An asparagine on a loop, just ahead of a helix that carries a proline, marks the site considered here on a phage envelope protein from bacteria. The binder is a helical minibinder of 90 residues.

Target sequence: MDNHKISVAKACLEGAECNTMNFPQIVGTLMAEGFEGYIIDFRRGAATYYLPDGDSADLPTHKIDVPVSASFDPAPIQAAIKEAQQLVPGYTYAGFCRKVAAAGCAGYVVSFSGRRALYFGRTAETHVEHFPS

Starting binder: SLEEEDARLQRELERKAARANAAVRRARRVKARGGSERERQRALRRLRAAMKRAAKPWIRLSLSLWYRGLDISGIIAMKLGFFRAVHDLQ

Backbone model:
């Protein structure tokens, strides 16, 4: 993967972690740069960005300071997603990650071609959020 | 109204983007003349500061448009232009 594409992925990850970019900006920016999607893994503390040809780049994320719960509960996951979408006062990406991890989210997959984000647990249970039409 | 709020955010973003574009032009001039490390780092700090000042209207406008199914391609293209400028100076 060329250095410019890696630089854009790094900027998007930093934007999330520093709260200077939101999900629509990150998705739009990565799509315009030619990425197919990305995956966040909370237990590894890693983000993987994919091109359509199968090439990928791994980036380290900030580690969350709570364990990922063994049980998957979609209700607090859905609530945390709503907080991010509405940009409620006090929202941060780190806070979102803590809330969903405590609810059993081990990570999430964002597919631009699939126009959805899939939140998955340690049990392989899932919650899907589709992009707006 | 949502339309009035979007228009207010759009004007704020345009003002902040104009400052960021000025910082990009300054940074490009420093690179083109072979500026010192100190000059290059100063240009980068100004560019990053201008991008940070634009972050709030960018975030709020993109949320409003995206979740209503409206086009955000223009504000994305602007963001990519700033990222390329930072990359080129590093």
């Amino acid at each position: 993967m060329d250095n410019h594409k890696i630089s854009v992925a790094k900027a998007c990850l930093e934007g999330a972690e520093c709260n200077t970019m939101n999900f629509p900006q990150i998705v739009g920016t990565l799509m315009a740069e030619g990425f197919e999607g990305y995956i966040i893994d909370f237990r590894r503390g890693a983000a993987t960005y994919y091109l359509p040809d199968g090439d990928s780049a791994d980036l380290p994320t900030h580690k969350i300071d709570v364990p990922v719960s063994a049980s998957f509960d979609p209700a607090p996951i859905q609530a945390a997603i709503k907080e991010a979408q509405q940009l409620v006062p006090g929202y941060t990406y780190a806070g979102f990650c803590r809330k969903v991890a405590a609810a059993g989210c081990a990570g999430y997959v964002v597919s631009f071609s699939g126009r959805r984000a899939l939140y998955f647990g340690r049990t392989a249970e899932t919650h899907v959020e589709h992009f707006p039409s | 109204s949502l339309e009035e709020e979007d228009a207010r955010l759009q004007r704020e973003l345009e003002r902040k983007a104009a400052r960021a574009n000025a910082a990009v032009r300054r940074a490009r001039r420093v690179k083109a003349r072979g500026g010192s490390e100190r000059e290059r780092q100063r240009a980068l700090r100004r560019l990053r500061a201008a991008m940070k000042r634009a972050a709030k209207p960018w975030i709020r406008l993109s949320l409003s448009l995206w979740y209503r199914g409206l086009d955000i391609s223009g504000i994305i293209a602007m963001k990519l232009g700033f990222f390329r400028a930072v990359h080129d100076l590093q």

That asparagine is the target's Asn22. The binder's second helix lies across it, while the third reaches toward the target's Val8 and Thr29. All structures and outcomes here are computed predictions, with no affinity measurements behind them. Each mutant is made from and compared with the reference, the best design so far, which at first is the starting binder.

## Mutant 1: I76Q

Ile76, on the binder's third helix, rests against the target's Gln25 and Gly28. What does glutamine do in its place?

Prediction: I76Q is predicted to destabilize the complex greatly, and no reliable pose emerges. A long, flexible side chain may fit poorly so close to the target's helix.

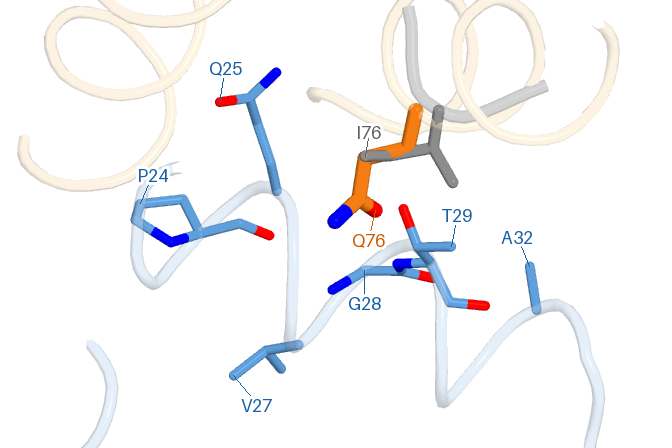
I76Q laid onto the reference pose near Gln25 and Gly28, with the old side chain gray, the new one orange and target residues blue. Throughout, dashed lines are the polar contacts of just the one model drawn; some don't hold up in repeat predictions, and the text doesn't count them.

## Mutant 2: R84S

Farther along that helix, the binder's Arg84 only grazes target His4. How does a small serine compare?

Prediction: The mutant ranks far lower and cannot be placed with confidence. So faint an original contact does not explain the drop.

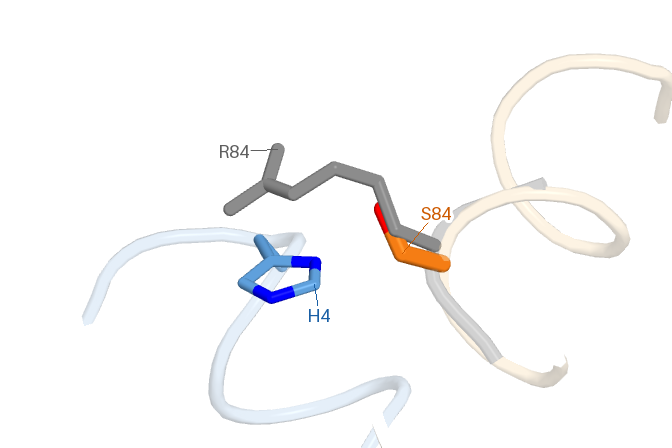
R84S laid onto the reference pose, beside target His4.

## Mutant 3: R84M

Methionine keeps much of arginine's length without its charge. What happens when it replaces Arg84 at the edge of target His4?

Prediction: R84M is inferior by the score, and its pose is uncertain. The penalty is milder than serine's, perhaps because methionine better supports a helix.

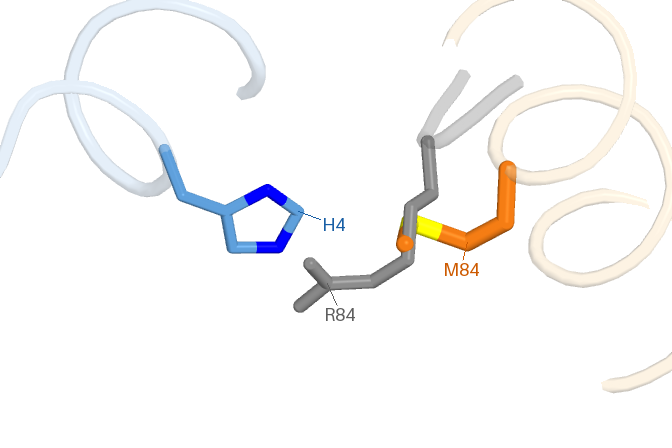
R84M next to target His4.

## Mutant 4: I76L

Leucine is an isomer of isoleucine that branches one carbon farther from the backbone. Does that matter where Ile76 meets target Gln25 and Gly28?

Prediction: I76L is predicted to diminish binding sharply, leaving no dependable pose. Since leucine is similarly hydrophobic, shape probably matters more here than oiliness.

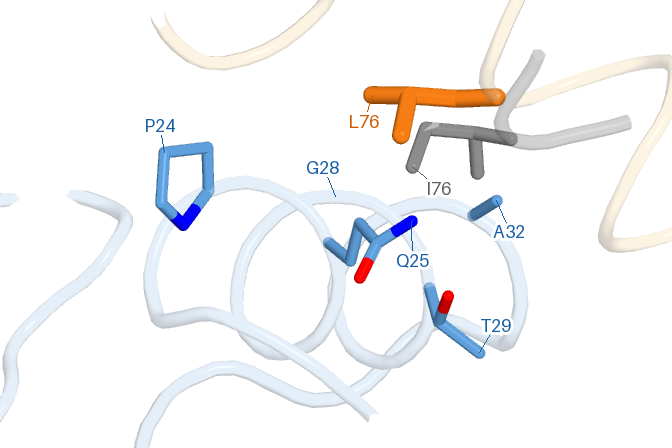
I76L facing target Gln25, Gly28 and Thr29.

## Mutant 5: I59V

Ile59, on the binder's second helix, nestles among target Thr20, Met21, Asn22 and Leu87, and its backbone hydrogen-bonds to Asn22. What follows from trimming it to valine?

Prediction: The substitution is computed to be unfavorable, so the starting binder remains the reference. The pose is unresolved, but the shorter valine may fill this spot less completely.

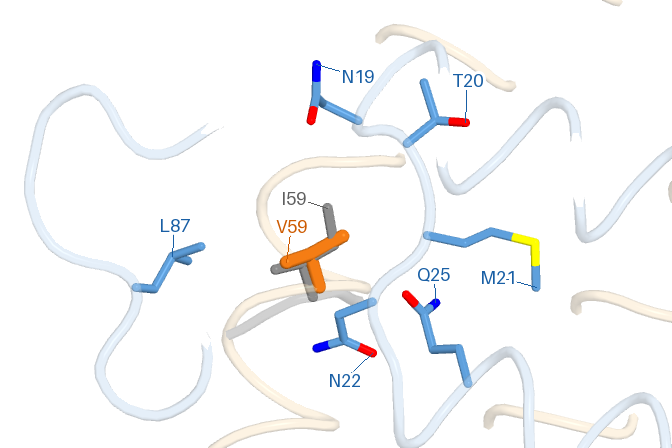
I59V among target Thr20, Met21, Asn22 and Leu87.

## Mutant 6: R60E

The binder's Arg60 leans on target Leu87 from the second helix. What comes of reversing its charge with glutamate?

Prediction: R60E is predicted to boost binding greatly and becomes the reference. Glu60 hardly reaches Leu87, so direct contacts do not account for the gain. A better charge balance in this arginine-rich binder is one possibility.

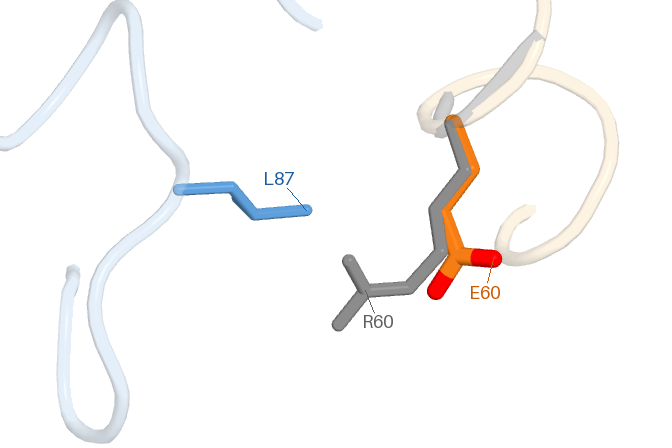
R60E beside target Leu87.

## Mutant 7: I76T

Threonine is smaller than isoleucine and carries a hydroxyl. How does it fare in place of Ile76, against target Gln25 and Gly28?

Prediction: This mutant ranks higher, and I76T joins R60E in the reference. Thr76 touches target Gly28 and Thr29. Like isoleucine, and unlike glutamine or leucine, threonine branches at its first side-chain carbon. That compact shape may suit the close approach to Gly28, although the other two were tried without Glu60.

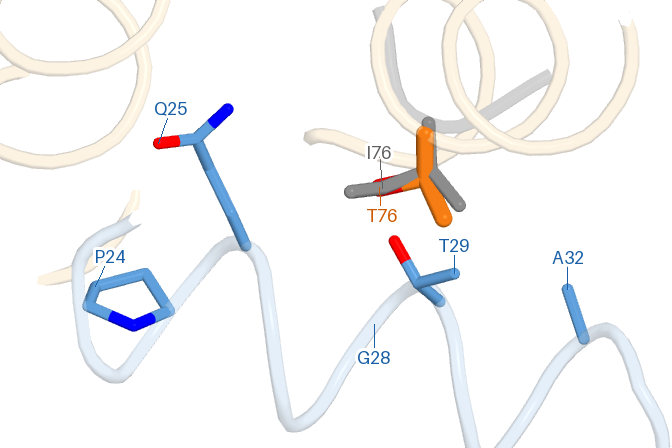
I76T facing target Gln25, Gly28 and Thr29.

## Mutant 8: S62P

Ser62, in the binder's second helix, hydrogen-bonds to target Asn22. What is the effect of proline here?

Prediction: S62P is computed to be highly unfavorable and yields no trustworthy pose. Proline has neither a hydroxyl nor a backbone amide hydrogen, so it probably distorts the helix as well as removing the bond.

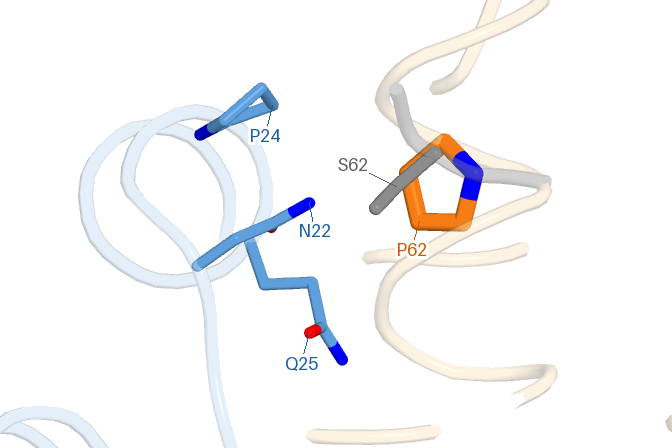
S62P laid onto the reference pose, near target Asn22, Pro24 and Gln25.

## Mutant 9: Y67L

The binder's Tyr67 lies against target Pro24 and Gln85 near the end of the second helix. Can leucine fill the same role?

Prediction: A large destabilization of the complex is predicted, with no clear placement for the binder. Branched leucine may be unable to mimic the flat face of a ring.

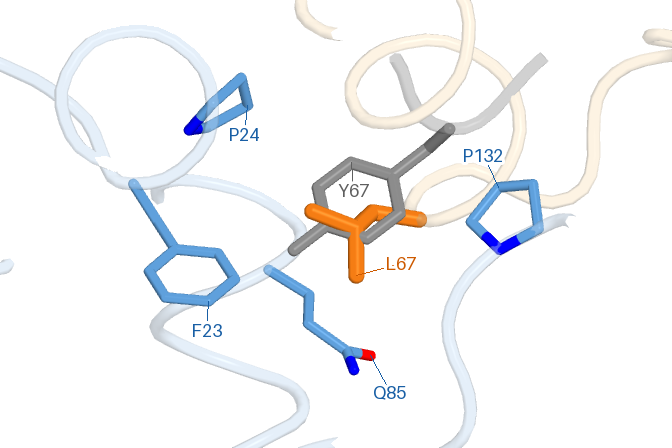
Y67L near target Pro24, Gln85 and Pro132.

## Mutant 10: L80Q

From the third helix, the binder's Leu80 contacts target Val8, Thr29, Ala32 and Glu33. How does polar glutamine compare?

Prediction: L80Q is far inferior by the score. Gln80 hydrogen-bonds to Glu33 and still touches Ala32, but leaves Val8 and Thr29. The binder's Thr76 also loses target Thr29, and its His87 no longer rests on target Ser7. The new bond apparently cannot repay the lost packing.

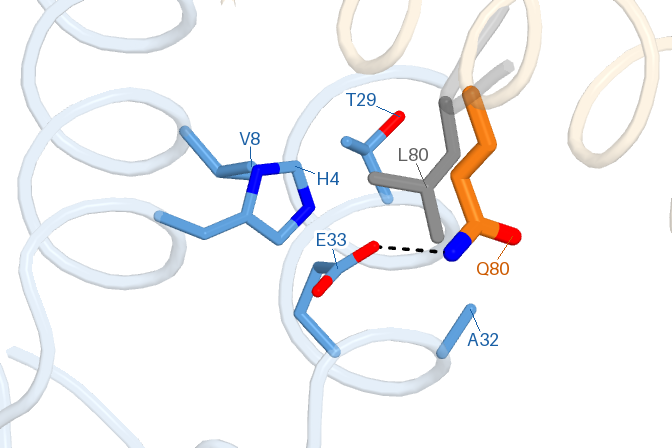
L80Q among target Val8, Thr29, Ala32 and Glu33.

## Mutant 11: S62M

What if Ser62, the binder's hydrogen-bond partner for target Asn22, becomes a longer, nonpolar methionine?

Prediction: The mutant ranks far lower. The binder adopts a different pose, with Met62 against target Pro132. Methionine suits helices, so its bulk beside Asn22 and the missing hydroxyl are the likelier causes.

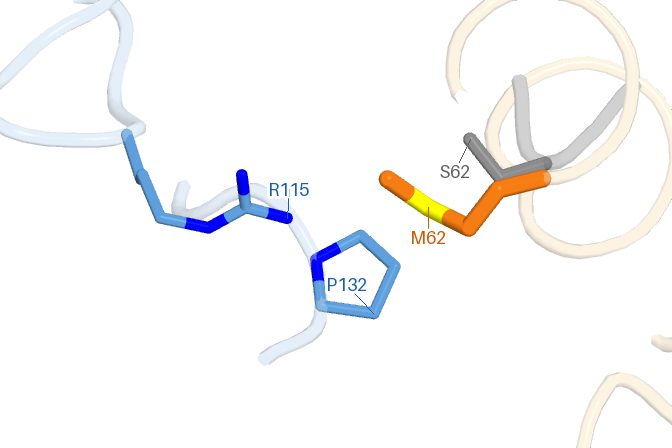
S62M with the reference binder laid onto the new pose, near target Arg115 and Pro132.

## Mutant 12: L80H

Histidine offers a polar ring. What does it do in place of Leu80, amid target Val8, Thr29, Ala32 and Glu33?

Prediction: L80H is predicted to diminish binding, so leucine stays. His80 keeps Thr29, Ala32 and Glu33 and hydrogen-bonds to the last, but misses Val8. Retaining more packing may explain why it costs less than glutamine on a patch that seems to prefer a nonpolar partner.

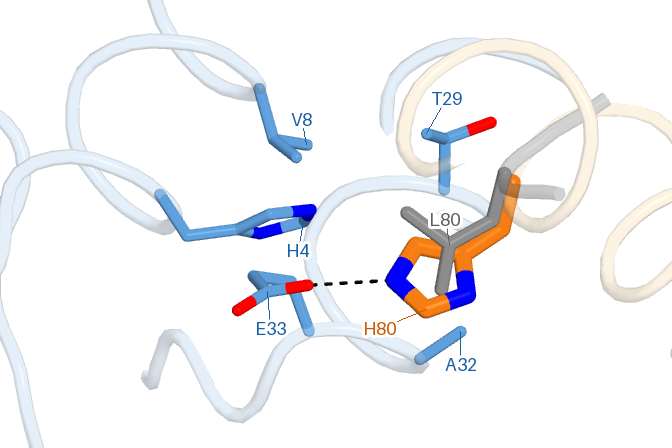
L80H among target Val8, Thr29, Ala32 and Glu33.

## Mutant 13: L63N

Leu63, on the binder's second helix, sits against target Gln85 and Leu87. What results from asparagine, similar in size but polar?

Prediction: L63N is predicted to stabilize the complex greatly and is carried forward with R60E and I76T. Asn63 hydrogen-bonds to target Asn22 and the backbone of Gln85 while still touching Leu87. The binder's Ser62 gives up its bond to Asn22, and Thr76 loses target Thr29. An amide can both donate and accept hydrogen bonds, and bridging separate stretches of the target this way probably outweighs those losses.

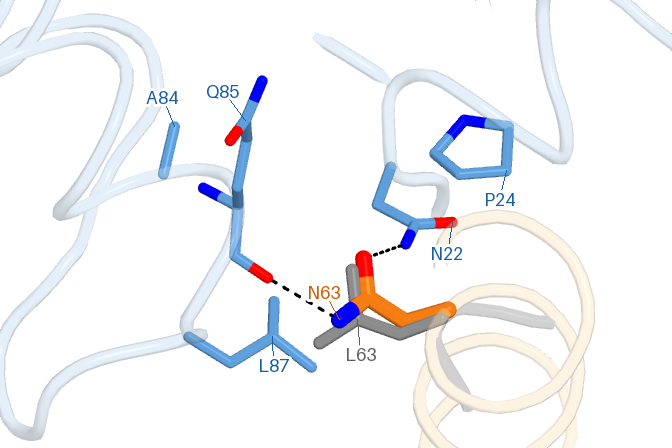
L63N with target Asn22, Gln85 and Leu87.

## Mutant 14: Y67H

The binder's Tyr67 still meets target Pro24 and Gln85. Does the smaller ring of histidine change matters?

Prediction: Y67H ranks about level with the reference and is not adopted. His67 keeps Gln85 but not Pro24. Given leucine's large penalty in an earlier reference, a flat aromatic ring may be what counts.

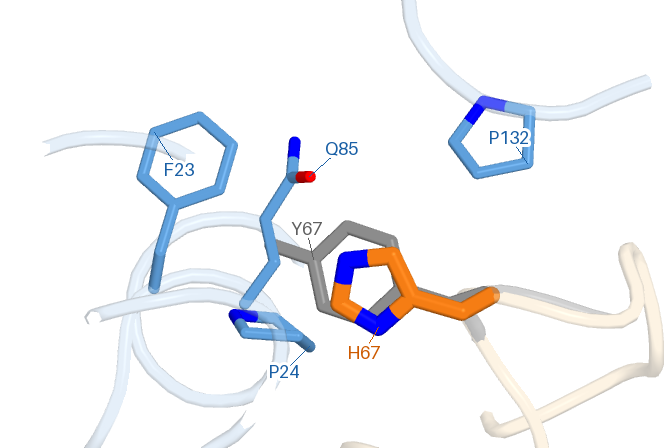
Y67H near target Pro24 and Gln85.

## Mutant 15: K52R

Lys52, on the binder's second helix, just brushes target Thr20. What does arginine, also positive, do here?

Prediction: Computed binding is essentially unchanged, and Lys52 stays. Arg52 finds no lasting contact, and the binder's Lys79 slips off target Met21. Position 52 appears to be peripheral.

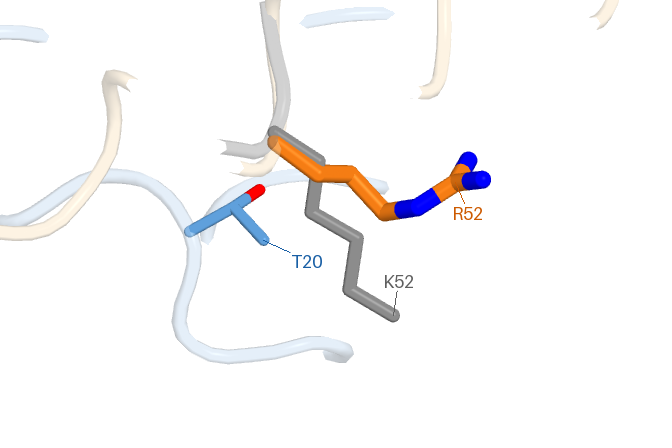
K52R beside target Thr20.

## Mutant 16: R84N

In the current reference, the binder's Arg84 forms a salt bridge with target Glu33. How does a short, neutral asparagine fare?

Prediction: The two designs are comparable by the score, so arginine remains. Asn84 touches and hydrogen-bonds to target His4, which may offset the lost bridge. Serine and methionine were tried in the starting binder, so their penalties could reflect that background as well as their chemistry.

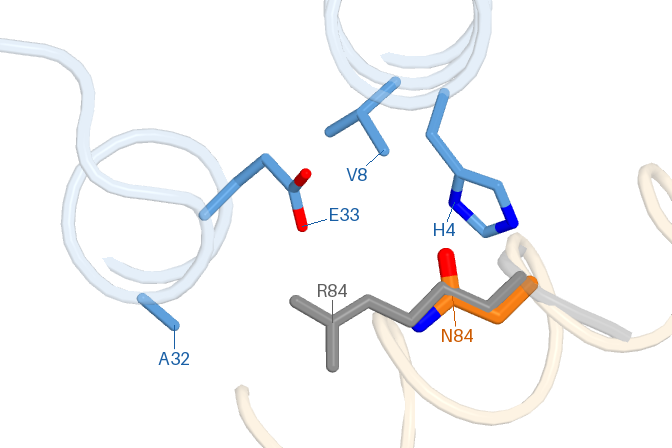
R84N with target His4 and Glu33.

## Mutant 17: G69N

Gly69, in the loop between the binder's second and third helices, skims target Pro132 and Ser133. What happens when it becomes asparagine?

Prediction: G69N is computed to be roughly neutral and is not kept. Asn69 settles against both residues, but they form the very end of the target chain, where mobility may make contacts worth little.

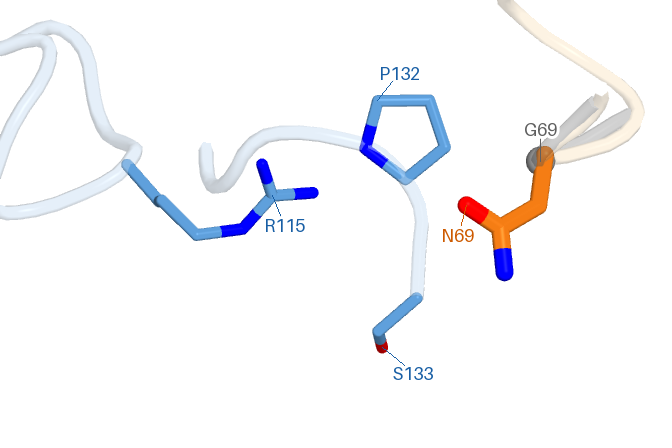
G69N near target Pro132 and Ser133.

## Mutant 18: W58K

Trp58, on the binder's second helix, lies against target Gln25. What follows from exchanging it for lysine?

Prediction: W58K is predicted to diminish binding severely. Lys58 scarcely reaches target Asn22 and Gln25. The binder's Ala55 loses target Thr20, and its Ile59 loses Met21 and Leu87. In return, binder Ser62 regains its bond to Asn22, while Trp66 and Phe83 pick up target Phe23 and Val8, respectively. The broad indole ring probably helps seat the helix in a way flexible lysine cannot.

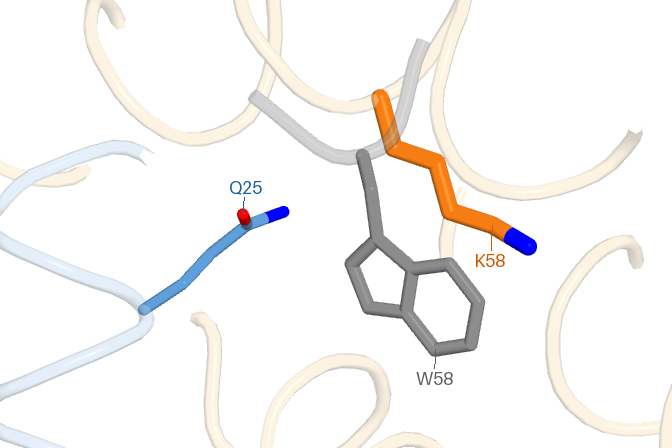
W58K beside target Gln25.

## Mutant 19: N63Q

The binder's Asn63 hydrogen-bonds to target Asn22 and the Gln85 backbone, and touches Leu87. Does glutamine, one carbon longer, make a difference?

Prediction: N63Q ranks about the same, and the reference stands. Gln63 keeps those interactions and adds a hydrogen bond to the backbone of target Ala84. Binder Ser62 and Lys79 also gain bonds to target Asn22 and Gln25, respectively. The bridging amide seems to matter more than its exact reach.

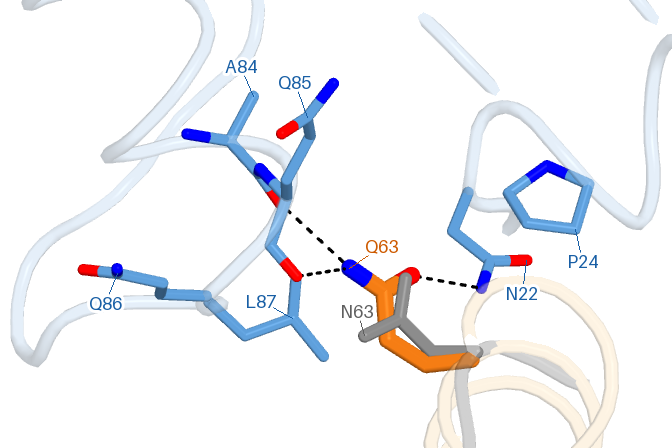
N63Q with target Asn22, Ala84, Gln85 and Leu87.

## What the predictions favor

The best design overall is mutant 13, which combines R60E, L63N and I76T and ranks far higher than the starting binder.

Its sequence: SLEEEDARLQRELERKAARANAAVRRARRVKARGGSERERQRALRRLRAAMKRAAKPWIELSNSLWYRGLDISGITAMKLGFFRAVHDLQ

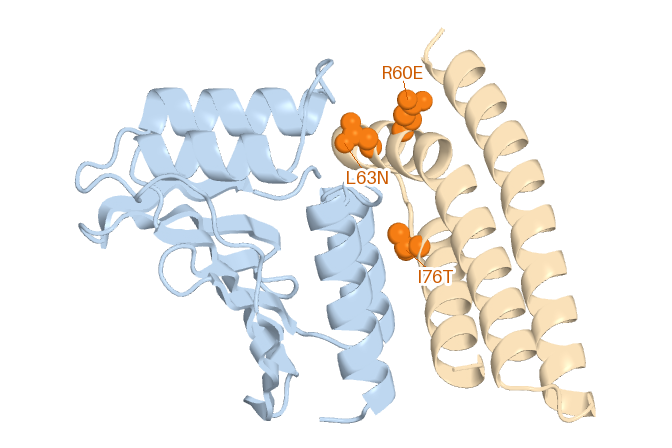
The whole final complex, with the target pale blue, the binder pale orange and the side chains changed by R60E, L63N and I76T as orange spheres.

On the binder's second helix, the predictions favor an amide at position 63, asparagine or glutamine, linking target Asn22 to the backbone around Gln85. Shaped packing surrounds that link: Trp58 on target Gln25, Ile59 against the loop from Thr20 to Asn22, and an aromatic ring at position 67 on target Gln85. Glutamate is much preferred to arginine at position 60, for reasons the contacts leave open.

On the third helix, they favor a compact side chain at position 76, with threonine the best tried against target Gly28, and nonpolar leucine at position 80 on the patch around target Val8 and Thr29. Position 84 can use arginine to reach target Glu33 or asparagine to reach His4. The binder's Trp66, Phe83 and His87 also contribute to the modelled interface, though no mutant tests them.

The predictions argue against proline or methionine at binder position 62, leucine or glutamine at 76, valine at 59, and loss of the rings at 58 and 67. They also disfavor polar side chains at 80, where a new hydrogen bond comes at the expense of nonpolar packing.